The target was a bacterial 3-demethylubiquinone-9 3-methyltransferase.

Target sequence: MVRHRSAGGRRVLTPPEYTDAVSLEIRCDTQKELDHYWNRLLAGGGREVQCGWLIDRYGVRWQVTPHMLYDLARGDDPEAARRAFTAMMSMVKLDVATLEAAARGD

Starting nanobody, numbered sequentially along its chain: QVQLVESGGGLVQPGGSLRLSCAASRSILNLFGMGWYRQAPGKERESVASHFPRFGTFYADSVKGRFTISRDNAKNTVYLQMNSLKPEDTAVYYCTTFSSSYGSLSWGQGTQVTVSS

Structure prediction before any mutation:
Amino acid sequence: MVRHRSAGGRRVLTPPEYTDAVSLEIRCDTQKELDHYWNRLLAGGGREVQCGWLIDRYGVRWQVTPHMLYDLARGDDPEAARRAFTAMMSMVKLDVATLEAAARGD
Amino acid sequence: QVQLVESGGGLVQPGGSLRLSCAASRSILNLFGMGWYRQAPGKERESVASHFPRFGTFYADSVKGRFTISRDNAKNTVYLQMNSLKPEDTAVYYCTTFSSSYGSLSWGQGTQVTVSS
């Protein structure tokens, strides 16, 4: 809930706090692209979270996600998807090679 | 930080059923993902069930058709319904939840499930 506050006897609007309900997503084609956005969004005071999520220095939540996860989720091999999403749960920054190996059953 | 407390384990005969509960100390309404892991003696921890609102629900091959993950947002609780239990299901079961507001890798004590005659 956004609350109005006084500062020096005047009301000052406080911006809403960001939550998981509002986030921005970058879908990446390559690990190099994913690493680039990951590092750039963390710069200046961001923090890593998990499962490809981070919070930038302004408190904005970001998901930096490789396209292959969407391909798996919408594809016709639910076992490959299960293995990849299981691997994702133990990651902070997503690693495409690890997710692909998991999908293959390696 | 979120605190997760698992319960509902116990000793059950093969073919029996148990329902595990995972009470979360914070809202689960906007979770990115939730899941159940288990660790049997001498084995690594493994995922048995997970749900991602954006991507779907996934089960380990060994539990498909027998286990069902679910949740009750009003109670901040995640569930694992386990039917047709087998001795190989014997393990300590751990719950996970993930939101960018808290971590999902904190592990509590878990809840012991033992399937034995």

All structures and changes in binding were predicted by computation, and none was checked experimentally.

In trial 1, the nanobody mutations F52->H/F98->W/S99->F were computed to be strongly unfavorable. F52 in CDR2 had rested against the target's helical F85, M88 and M89, and F98 in CDR3 against target V49, Q50, C51 and W53, while S99 only grazed target D20. The variant could not be placed reliably, possibly because both hydrophobic contact sites were disturbed.

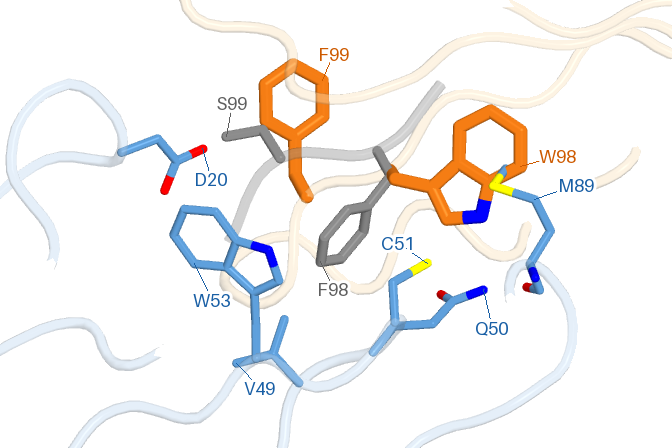
F98->W and S99->F near target D20, C51 and W53, overlaid on the earlier pose, with old side chains gray, new ones orange and target residues blue. Throughout, dashed lines are the polar contacts of just the one model drawn; the discussion ignores those that don't recur across predictions.

Trial 2, R54->L/Y59->R/S101->N, was also computed to be strongly unfavorable, and its binding position was uncertain. R54 in CDR2 had formed a salt bridge with target E25 and hydrogen bonds to target Q63 and Y70, which a leucine side chain cannot do. Y59 had bonded to target R82 through its backbone, and S101 had been peripheral.

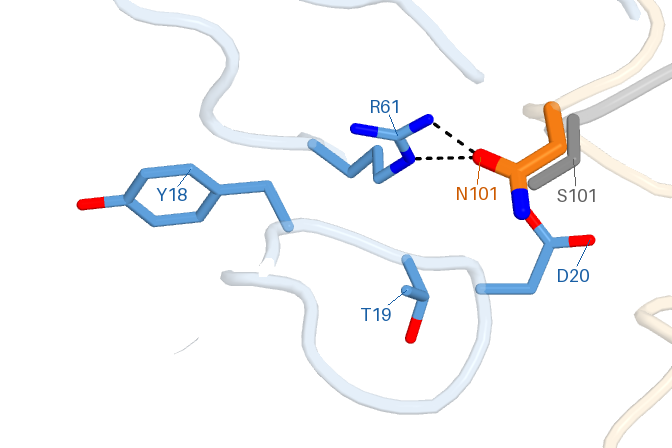
S101->N near target Y18, T19, D20 and R61.

For F52->R/S100->D in trial 3, the computed effect was unfavorable. The nanobody bound in a different orientation, with neither new residue in steady contact. S100 in CDR3 had touched target W53 and hydrogen-bonded to target R61. A charge at position 52 probably suited the nonpolar target patch poorly.

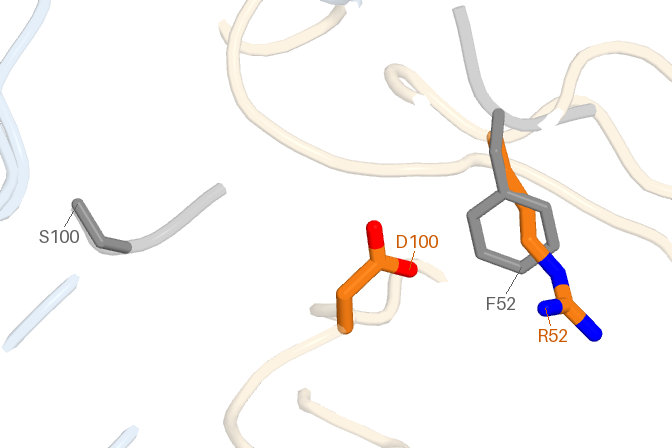
S100->D and F52->R, with the old binder overlaid on the new pose.

Trial 4 introduced G33->T/F58->L, which was computed to be favorable and became the best design so far. T33 in CDR1 reached target M89, whereas glycine had made no steady contact. L58 in CDR2 retained target A81 and F85 but lost R82, whose backbone hydrogen-bond partner switched from binder Y59 to framework S47. The added packing at position 33 may have helped.

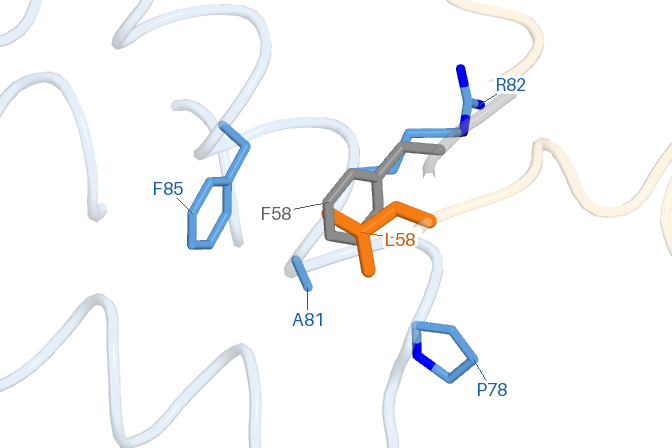
F58->L beside target A81, R82 and F85.

In trial 5, S100->P/S101->Y was computed to be roughly neutral and was not kept. The serines' hydrogen bonds to target D20 and R61 disappeared as the nanobody shifted. P100 instead lay against target Q50, C51 and W53, and Y101 against V49, W53 and I55, suggesting an even trade of polar for nonpolar contacts.

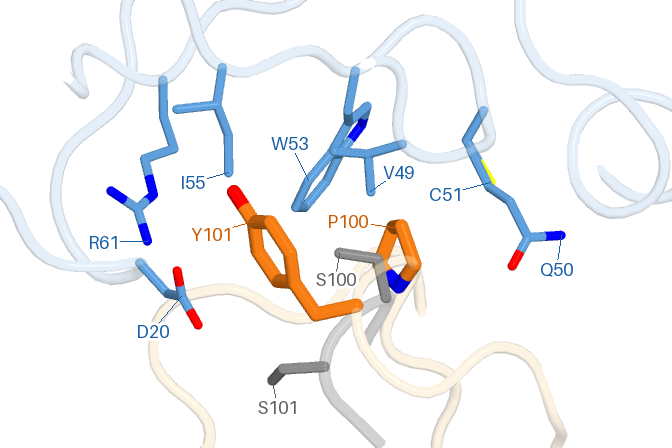
S100->P and S101->Y near target D20, W53 and I55, with the old binder overlaid on the new pose.

F52->Y/F98->Y, in trial 6, was computed to be markedly unfavorable. Y52 kept target F85 but lost M88 and M89. Y98 gained hydrogen bonds to target Q50 and the M89 backbone but left V49 and W53. The new bonds apparently did not make up for the lost hydrophobic packing.

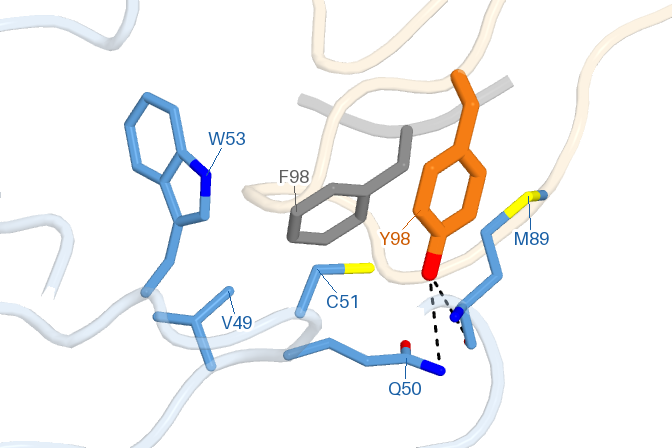
F98->Y among target V49, Q50, C51, W53 and M89.

Trial 7 paired two CDR3 mutations, S100->D/G103->Y, with a strongly unfavorable computed result. Y103 gained contacts with target I55 and R61. D100 stayed on target W53 but lost the serine's hydrogen bonds to D20 and R61, and formed no salt bridge. Repulsion from target D20 may have contributed.

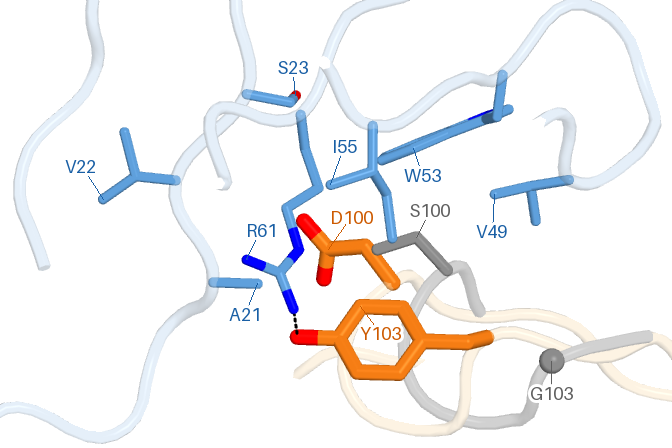
S100->D and G103->Y near target W53, I55 and R61.

The aromatic substitutions F55->W/S100->Y in trial 8 were computed to be unfavorable. W55 in CDR2 preserved contacts with target L69, Y70, A73 and F85 and added M88. Y100 lay against target S23 and W53, but both it and binder S101 lost hydrogen bonds to target D20, which may have outweighed the extra packing.

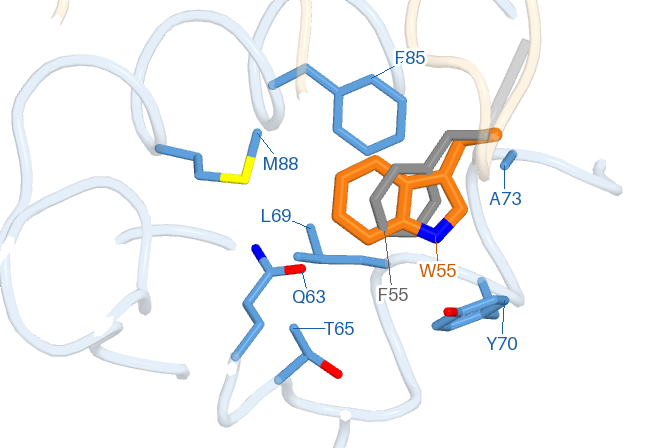
F55->W among target L69, Y70, A73, F85 and M88.

Trial 9, T33->L/S99->N, was likewise computed to be unfavorable. Leucine met target M89 as threonine had, while N99 touched target D20 without the serine's hydrogen bond. With other contacts gained nearby, the cause was unclear.

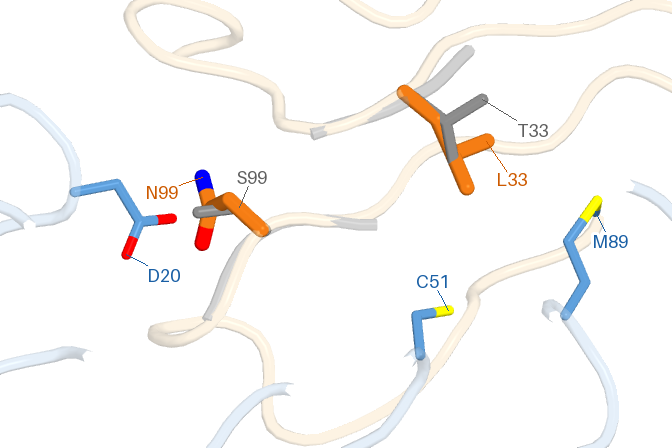
T33->L and S99->N near target D20, C51 and M89.

In trial 10, the CDR1 mutations F32->L/T33->F were computed to be highly unfavorable. F32 had spanned target C51, W53, Q63 and M88, but L32 reached only W53. F33 still met just target M89, and the nanobody shifted. A smaller residue beside a much bulkier one probably fitted this surface poorly.

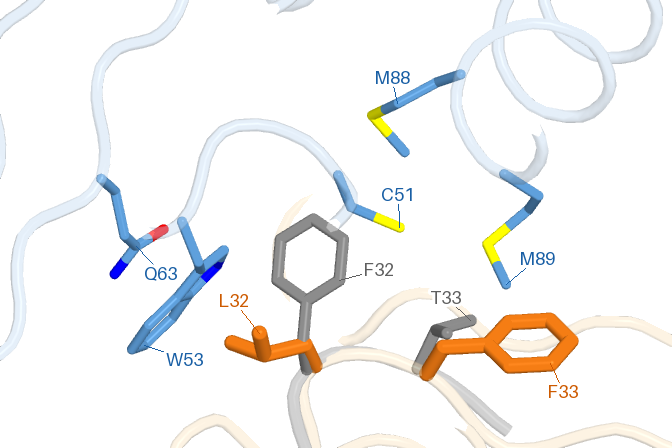
F32->L and T33->F near target C51, W53, M88 and M89.

The computed effect of F32->Y/S100->A/L105->G in trial 11 was also strongly unfavorable. Y32 retained only target W53, and G105 in CDR3 gave up leucine's contacts with target Q50 and M89. A100 touched target V49 and I55 and made backbone bonds to D20 and R47, evidently too little to compensate.

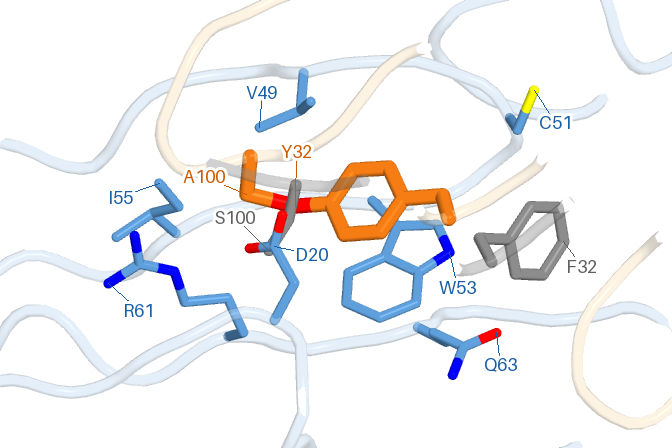
S100->A and F32->Y near target V49, W53, I55 and R61.

Trial 12 tested L58->F/S100->P, which was computed to be favorable and replaced the trial 4 variant as the best design so far. The restored F58 regained target R82, suggesting that trial 4 had owed its gain to T33. P100 exchanged side-chain hydrogen bonds for packing against target D20, W53 and R61, and may have stiffened CDR3. Neither contribution was isolated.

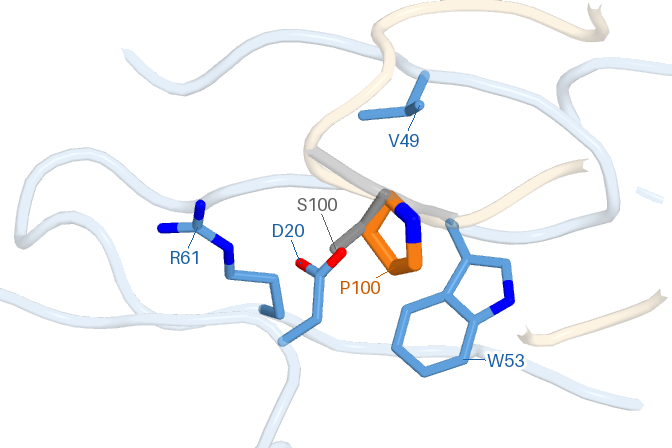
S100->P near target D20, W53 and R61.

In trial 13, P100->L/S101->H was computed to be strongly unfavorable. The nanobody adopted another orientation, with L100 against target Y70 and H101 making no steady contact. The proline's packing and the hydrogen bonds from S101 to target D20 and R61 were lost.

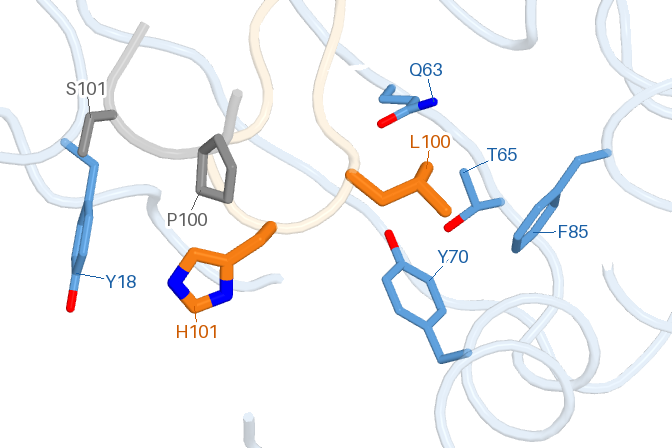
P100->L and S101->H with target Y18, Q63 and Y70, the old binder overlaid on the new pose.

F32->Y/S101->L gave a strongly unfavorable computed outcome in trial 14. As the nanobody shifted, Y32 left the site around target W53 and hydrogen-bonded to D20. L101 also touched target D20, without the serine's hydrogen bonds. Displacement of the ring at position 32 was a plausible cost.

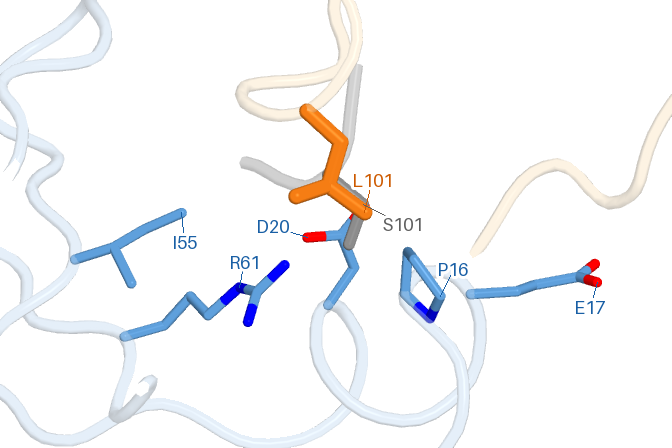
S101->L near target E17, D20 and R61.

Trial 15, F32->Y/F58->Y, was computed to be unfavorable. Y58 kept target A81, R82 and F85, while Y32 held C51, W53 and M88 but lost Q63. Neither hydroxyl gained a hydrogen bond to the target, so partly burying them may have been costly.

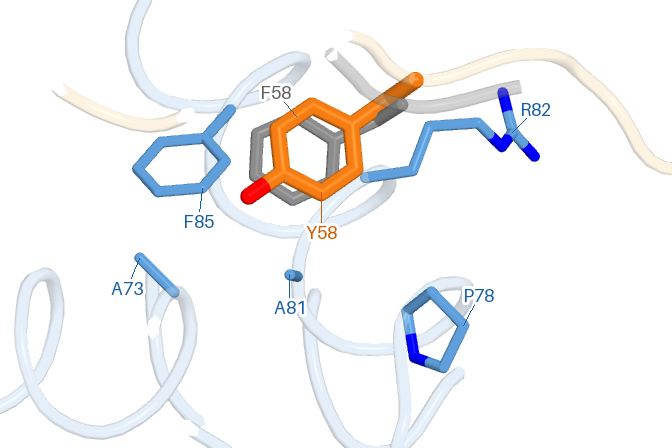
F58->Y beside target A81, R82 and F85.

In trial 16, L31->A/P53->T/S101->F was computed to be favorable and became the best design so far. Positions 31 in CDR1 and 53 in CDR2 made no steady target contact before or after. F101 traded hydrogen bonds to target D20 and R61 for packing against A21, S23 and R61, and P100 gained a backbone bond to R61. The ring may have driven the gain, although changes in loop shape could also have contributed.

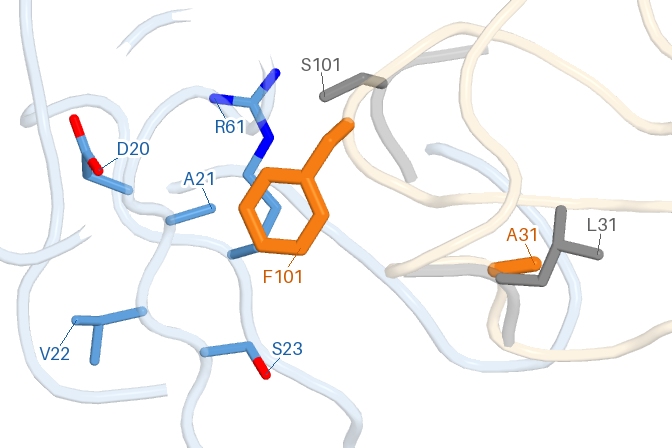
S101->F and L31->A, with target A21, S23 and R61.

Trial 17, L29->S/F101->R, was computed to make little difference and was not kept. S29 in CDR1 lost leucine's contact with target Y18. R101 replaced the ring's packing with a salt bridge to target D20 and a backbone bond to R61, which may have offset the losses.

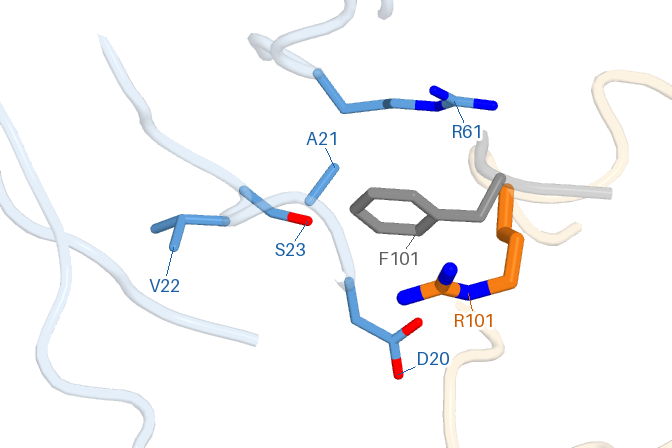
F101->R near target D20, A21, S23 and R61.

The best design overall came from trial 16 and carried L31->A/G33->T/P53->T/S100->P/S101->F. Its interface was modelled with confidence, and its binding was computed to be far more favorable than that of the starting nanobody.

Final sequence: QVQLVESGGGLVQPGGSLRLSCAASRSILNAFTMGWYRQAPGKERESVASHFTRFGTFYADSVKGRFTISRDNAKNTVYLQMNSLKPEDTAVYYCTTFSPFYGSLSWGQGTQVTVSS

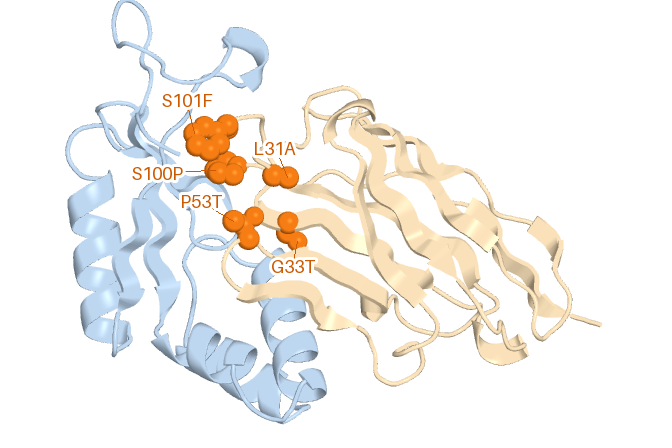
The final complex, with the target pale blue, the binder pale orange and side chains differing from the start as orange spheres.

The predictions favored a phenylalanine-rich binder, with F32 and F98 around target C51 and W53, and F52, F55 and F58 on the helical surface around target F85. Binder R54 supplied a positive charge for target E25 and hydrogen bonds to Q63 and Y70. The favored designs added a small threonine at position 33 against target M89 and a proline at 100 against target W53 and R61. Position 101 appeared more permissive, accommodating phenylalanine by target A21 and S23 or arginine by D20.

The predictions argued against tyrosine at binder positions 32, 52 and 98, histidine or arginine at 52, larger residues at 33, aspartate at 100 and removal of R54. Because mutations were always combined, these preferences were inferences, but together they pointed to preserving the aromatic core and refining its edges.